The binder covers a surface of TsaE, a tRNA threonylcarbamoyladenosine biosynthesis protein from the Microgenomates group, where loops, strands and helices meet. This surface mixes aromatic and aliphatic side chains with charges of both signs. All structures and binding effects described here are predicted by computation, and none has been measured in the laboratory.

Target sequence: MEKVTREFTSKSAEETKSFAKNLAKKIKAGEIVALYGSLGAGKTTFVQGLVAGLGYEGRVFSPTFIFVRPYKLANSKHPPARLRQANRAGKTGNRKQKGKIKTLYHIDLYRVEKETDLKTLGIEEFLADKDAASVIEWPEKIDKILPKETIKIKIEIIGENERRIKVDE

Starting antibody Fv: VH: QVQLQESGPGLVEPSGTLSLTCAVSGGSSMSGYIWTWVRQTPGTGLEWIGEISGDDQTIYNPSLKSRVTISVDKSKNQFSLKLSSVIAADTAAYYCARQGLLGNPLAYWGQGTLVTVSS VL: DIQMTQSPSSLSASVGDRVSITCRASQNVALFLNWYQQKPGKAPKLLINALKKLQSGVPSRVSGSGSGTDFTLTISSLQSEDFATYYCQQRFEDPITFGQGTKVEIK

Here is the predicted structure of the unmutated complex.
Amino acid sequence: MEKVTREFTSKSAEETKSFAKNLAKKIKAGEIVALYGSLGAGKTTFVQGLVAGLGYEGRVFSPTFIFVRPYKLANSKHPPARLRQANRAGKTGNRKQKGKIKTLYHIDLYRVEKETDLKTLGIEEFLADKDAASVIEWPEKIDKILPKETIKIKIEIIGENERRIKVDE
Amino acid sequence: QVQLQESGPGLVEPSGTLSLTCAVSGGSSMSGYIWTWVRQTPGTGLEWIGEISGDDQTIYNPSLKSRVTISVDKSKNQFSLKLSSVIAADTAAYYCARQGLLGNPLAYWGQGTLVTVSS
Amino acid sequence: DIQMTQSPSSLSASVGDRVSITCRASQNVALFLNWYQQKPGKAPKLLINALKKLQSGVPSRVSGSGSGTDFTLTISSLQSEDFATYYCQQRFEDPITFGQGTKVEIK
């Protein structure tokens, strides 16, 4: 099996956001990003960059207390049927980018108890949404149900303002 | 199973302050959840007033924001609503609730209490 | 604010009937669409979380469907305890907004 691992040393919150913004270009509808890291590692800062890279311009808050927070993405202005109809004649453009991302789900599992049955949790329907992408904080709570193709990102604190970001694709 | 119960005066004079308390029992600590106030009238239907999180972060309906305060007392397992400068249109059934997961619904509700604003 | 519009405002039905209630959001609410049942003098009761997930204790004759802006609550074989008012509610963005309600009455 071939893994592509990228490593980046960030020296500020702004560098972390910029890295995530560039990574957003690779995220497609239906994909899942799992963010690993300790409390205070900068996972929410990373999400700020990621959603900005997907076209969201609002404020980003950790969804710790609400579990799942949606971010409406500007690139969802065409419904799938209209987009497919617009591309049927073999015209240029959007035929290559099937299923634009309409929503990013920002999921925070920090408060999920280990005894919680995954079926009772109900997260699988959000992860299966083909019109959305997901970014998950504290994904170790659901390791058993993460798809094999999940993009795994680890953020390590290596200094006061320094973070090591590893991306496994 | 978490249980919620509203209490407070059922009659408030115009220009006064509506003050309600929601007692929480039978569940986990308050700090892990979002606690919500909703009201209902025949004319306006169900209306969200606002909510407070376990870290005391509040979000209010913009239509009421200048008049509403929600607070939590974790030591008493209670949260409260104050609505100032009340008018006749504030006459409603008031409900407290706890938010659920996934679709972030109002999963658990108190029984409601009617508050009348009358001159 | 996201406006939630229910149709019809009321309907009359008999025990055993199939009934459907529609809810339309003024913009996309993704999976953040919930349904409640309310009987006279009682608080609303959550029936369906996140589009179609039934709450514990809700009978399987109740179902939710739809996507994006258009949603339907269906009761496949109406029972006497189903005569109530039903509300949809979005949680996609603040403020939380509810539909105006649909009253299901006995014929």

Residues are numbered sequentially along each chain, without an antibody numbering scheme. Binder residues are marked VH or VL. Each mutant is built on, and compared with, the best design up to that point, called the parent sequence. The first parent is the starting Fv, which cannot be placed reliably on the target.

The first mutant is VH G32E/L102M/N104W with VL L31H: probably a worse binder than the parent sequence. The substitutions add an acid to CDR-H1, methionine and a bulky aromatic to CDR-H3, and histidine to CDR-L1. Neither design has a dependable binding geometry, so contacts cannot explain the difference.

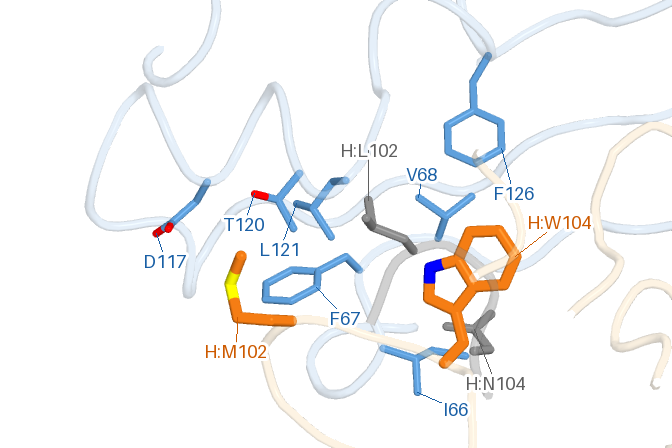
VH L102M/N104W near target I66, F67, L121 and F126, with the old binder laid onto the new pose, old side chains in gray, new ones in orange and target residues in blue. Only one of the repeated predictions is pictured each time, with dashes for its possible hydrogen bonds; the description keeps to bonds found in a majority of the models.

For VH G32N/Q57E/N104R with VL R91S, the prediction is a gain in binding. A well-defined complex appears, in which VH N32 hydrogen-bonds to target R111 and VH R104 lies against target I66, presumably through its aliphatic stem. VH E57 and VL S91 make no persistent contact. Credit cannot be divided among the four substitutions, and all enter the parent sequence.

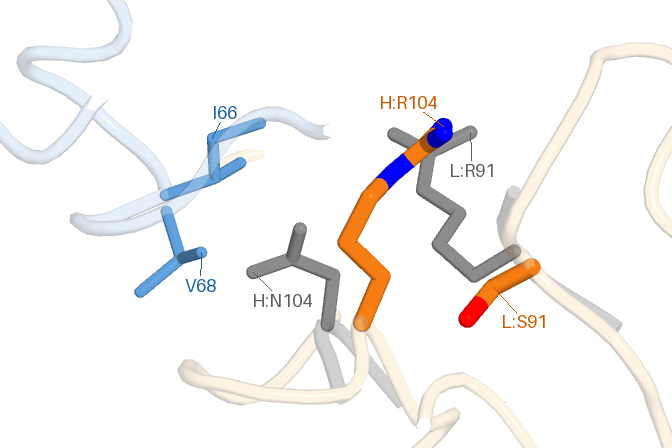
VH N104R and VL R91S, shown with target I66 and V68.

The VH I34F, VL Q27N mutant should bind less avidly than the parent sequence. In the parent, VH I34 in CDR-H1 rests on target F65, and VL Q27 in CDR-L1 hydrogen-bonds to target K72. The mutant has no reliable placement. A rigid ring may fit poorly beside target F65, or the shorter amide may fall short of the lysine.

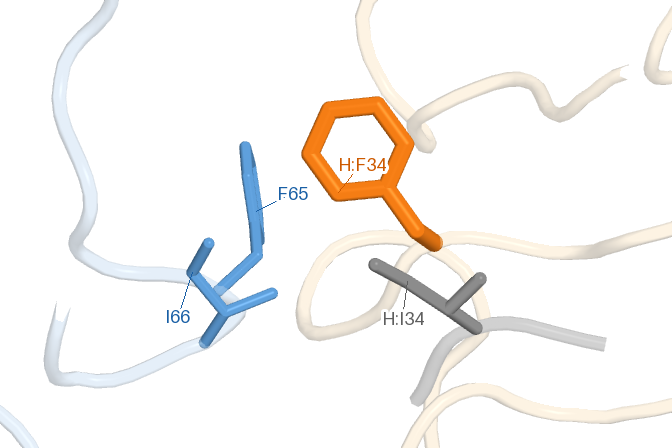
VH I34F beside target F65 and I66.

When VL A30S/F32P is assessed, predicted binding is far weaker than that of the parent sequence. VL A30 only grazes target T103 and Y105, whereas VL F32 covers a hydrophobic patch formed by target V68, P70, Y105 and F126. Proline removes that ring and constrains the CDR-L1 backbone. It is the likelier reason that the complex becomes uncertain, although it is not tested alone.

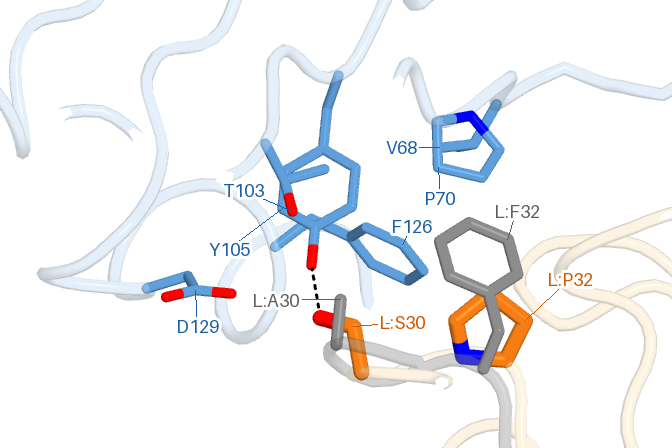
VL A30S/F32P with target V68, P70, T103, Y105 and F126.

Carrying VH N32S and VL A30R/F32N/F92D, the Fv is probably a much weaker binder than the parent sequence, and its position is again unresolved. Polar groups replace both VL F32 and VL F92, the CDR-L3 ring that lies across target P70, K72 and T103. The amide that bonds to target R111 is also replaced, by the shorter VH S32. Losing two aromatic contacts at once plausibly accounts for much of the decline.

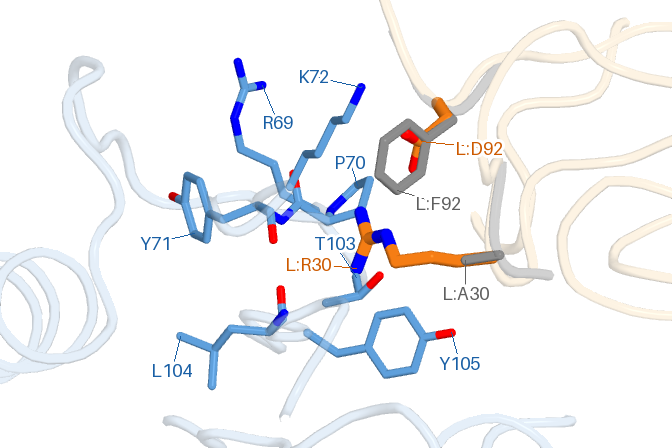
VL A30R/F92D near target P70, K72, T103 and Y105, with the mutant laid onto the earlier design's pose.

Next comes VH I34T/G54Y/L101Y with VL F92A: probably a worse binder. VH I34 and VL F92 give up nonpolar surface. Tyrosines replace VH G54, which brushes target F65, and VH L101, which sits against target I66 and F67. No dependable complex results, and either lost packing or added bulk could be responsible.

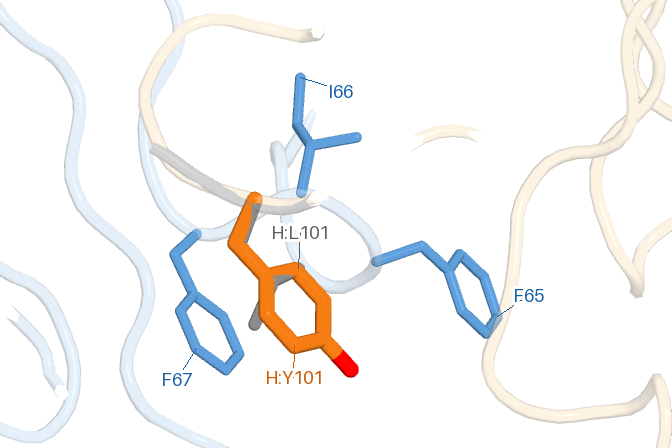
VH L101Y with target F65, I66 and F67.

The computed binding call for VH L102G with VL A30K is a gain. VL K30 forms a salt bridge with target D129, which alanine cannot do. In CDR-H3, leucine's contacts with target G122 and F126 give way to glycine's light touches on target F67, V68, L121 and F126. VH N32 adds a backbone hydrogen bond to target R111, VH Y33 meets the same arginine, and VH I34 reaches target I66, while VL A50 leaves target F126. These changes suggest that the smaller residue lets VH settle closer. Both substitutions are kept.

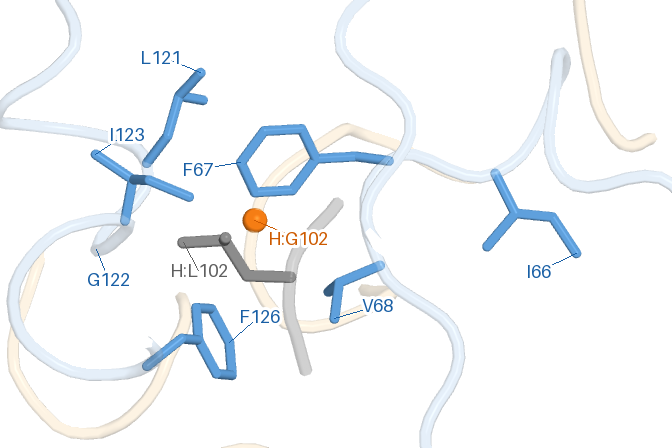
VH L102G among target I66, F67, V68, L121, G122 and F126.

The VH S53N/G103I mutant should bind more avidly than the parent sequence. In CDR-H2, VH N53 leans on target F65, which serine only skims. In CDR-H3, VH I103 contacts target F126, where glycine has no lasting partner. Each adds surface against an aromatic ring, a plausible source of the improvement, and the pair is carried forward.

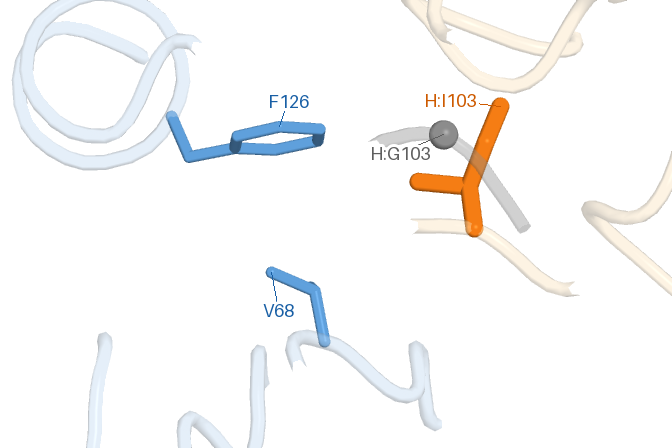
VH G103I with target V68 and F126.

On assessment, VH S31N/Y33D is expected to bind about as strongly as the parent sequence. VH position 31 stays at the fringe of target F65, while VH D33 trades tyrosine's slight contact with that ring for a salt bridge to target R111. The cost of stripping water from the charges may offset the new pairing. The parent sequence is unchanged.

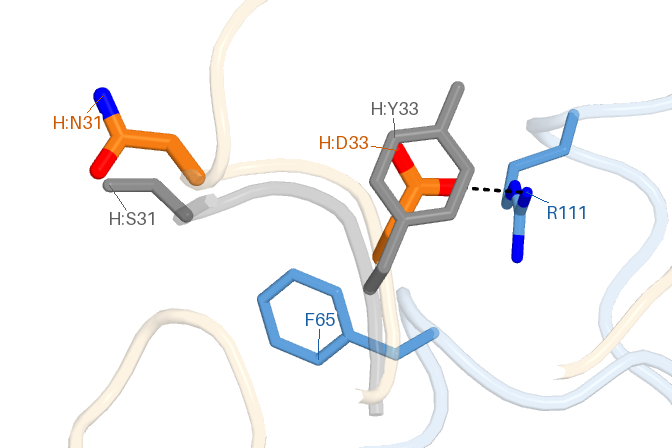
VH S31N/Y33D near target F65 and R111.

With VH G54M/I59F/L101F and VL F92I, the Fv is probably a weaker binder than the parent sequence. VH F101 extends leucine's contacts with target F67 and L121 to F65, I66, R111 and V112. VH F59 reaches target R59 as well as F61, and VH M54 merely brushes target S62 and F65. However, VH I34, N53 and D55 all leave target F65, and VL I92 keeps P70 but loses K72 and T103 on the target. New contacts from VH N32 to target F65, and from VL A50 and K53 to target L121, apparently do not compensate.

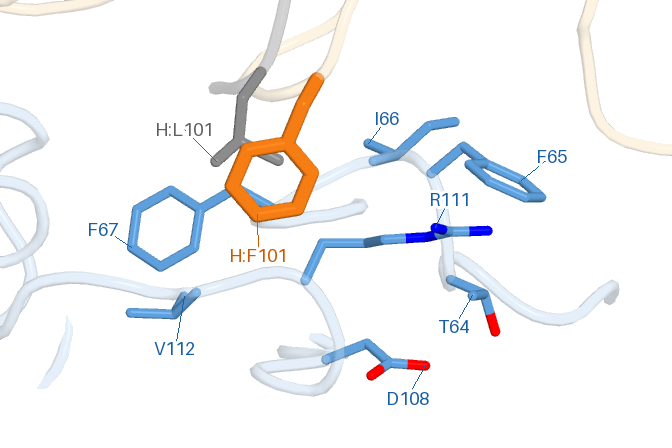
VH L101F among target F65, I66, F67, R111 and V112.

The following mutant is VH I34M/D55E/I59N/G100A: probably a better binder. The substituted positions keep their partners, with VH M34 on target F65 and I66, VH E55 on target F65 and VH N59 on target F61. VH A100, like glycine, has no steady contact. The additions lie elsewhere: VH E51 forms a salt bridge with target R69, and the backbones of VH G102 and target I66 share a hydrogen bond. The effect may therefore come from subtle repositioning of the loops. All four substitutions join the parent sequence.

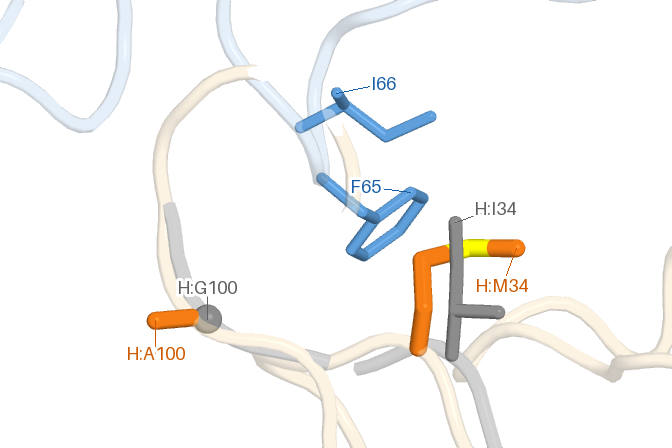
VH I34M/G100A beside target F65 and I66.

The predicted result for VH N53T/L101Y/G102L with VL K30S is a large loss of binding. The Fv shifts on the target. VH L102 contacts target L121, G122 and I123 but lacks glycine's backbone bond to I66. VH Y101 keeps target F67 and L121 and exchanges I66 and R111 for D117, while VH T53 stays on target F65. VL S30 hydrogen-bonds to target Y105 in place of lysine's salt bridges with D129 and D131. The VH E51 and E57 bridges to target R69 and R59 also break, and VH N32 no longer rests on target R111. New links from VH S31 and E55 to that arginine seem a poor exchange.

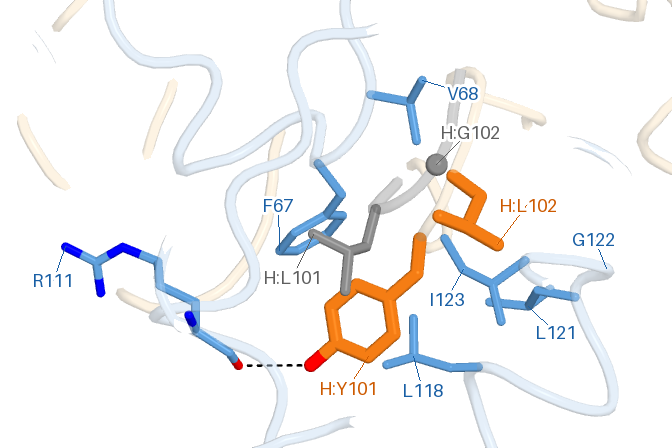
VH L101Y/G102L with target F67, R111, L121, G122 and I123.

The VH E55Y, VL F32Y mutant should bind far less avidly than the parent sequence. VH Y55 adds target S62 to its contact with F65, but nearby VH E57 loses both target F61 and its salt bridge to R59. VL Y32 retains target P70, Y105 and F126 but loses V68. The hydroxyl may suit this nonpolar patch poorly, or the larger VH residue may displace CDR-H2; the two effects are not separated.

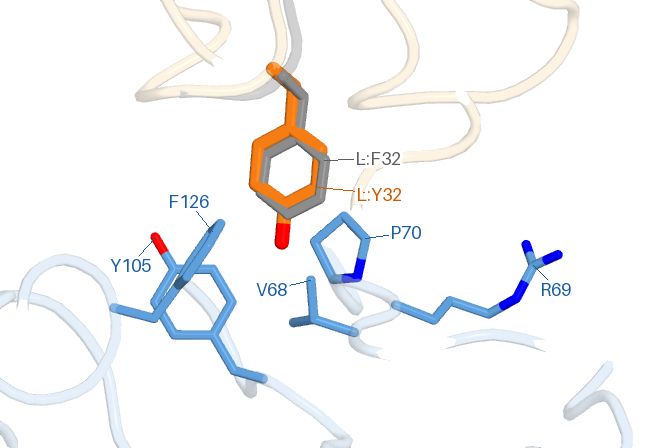
VL F32Y with target V68, P70, Y105 and F126.

Assessed against the target, VH N32D/Q99D/R104I with VL K30F is predicted to bind much more weakly than the parent sequence, with no reliable geometry. VL F30 cannot pair with target D129 and D131. VH D99 puts a charge where glutamine grazes hydrophobic target I66, and VH D32 replaces the amide bonded to target R111. VH I104 removes an arginine that contacts target I66 but lies near the like-charged R69. Any relief of that repulsion appears to be outweighed.

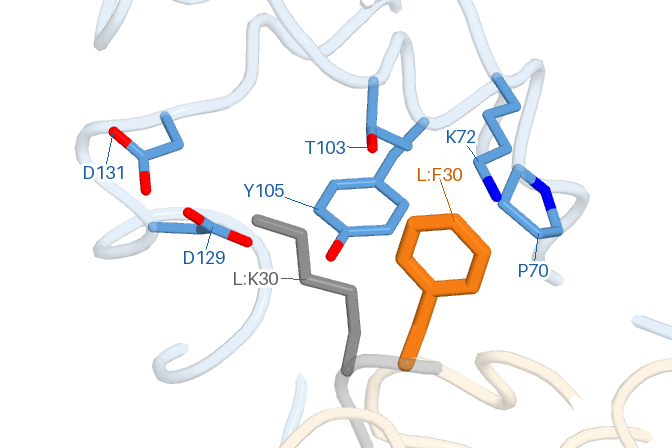
VL K30F near target T103, Y105, D129 and D131.

The best design carries VH G32N/I34M/S53N/D55E/Q57E/I59N/G100A/L102G/G103I/N104R and VL A30K/R91S. It has a confidently modelled interface and is predicted to bind far better than the starting Fv.

Its sequence is: VH: QVQLQESGPGLVEPSGTLSLTCAVSGGSSMSNYMWTWVRQTPGTGLEWIGEINGEDETNYNPSLKSRVTISVDKSKNQFSLKLSSVIAADTAAYYCARQALGIRPLAYWGQGTLVTVSS VL: DIQMTQSPSSLSASVGDRVSITCRASQNVKLFLNWYQQKPGKAPKLLINALKKLQSGVPSRVSGSGSGTDFTLTISSLQSEDFATYYCQQSFEDPITFGQGTKVEIK

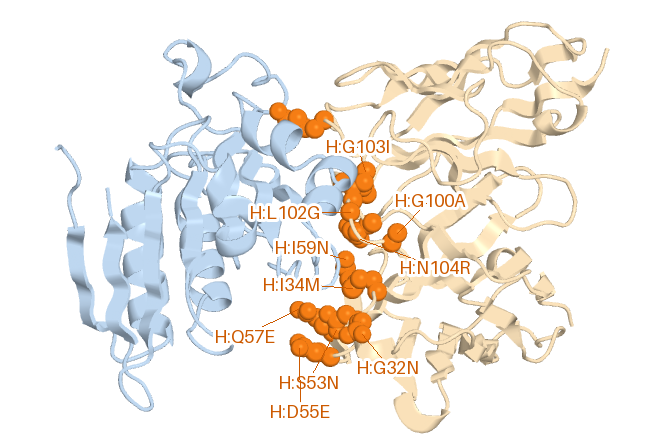
The whole final complex, with the target in pale blue, the binder in pale orange and side chains that differ from the start as orange spheres.

The predictions favor a binder that covers two hydrophobic regions of this target, although every substitution is tested in combination and individual preferences remain inferences. VH addresses target F65, I66, F67 and L121, with flexible, medium-sized side chains such as M34, N53, E55 and L101, and with G102 bonding to the target backbone. VL supplies phenylalanines: F32 for target V68, P70, Y105 and F126, and F92 for target P70, K72 and T103.

Around these regions, the models favor complementary charges and hydrogen bonds. VL K30 meets target D129 and D131, VH E51 and VL D94 meet target R69, VH E57 meets target R59, and VL E93 meets target K72. Amides at VH 32 and VL 27 bond to target R111 and K72, respectively. The changes to avoid, on these predictions, are replacing either VL phenylalanine, removing the VL 30 lysine, restoring bulk at VH 102, and placing aromatic rings at VH 34, 54, 55 or 101.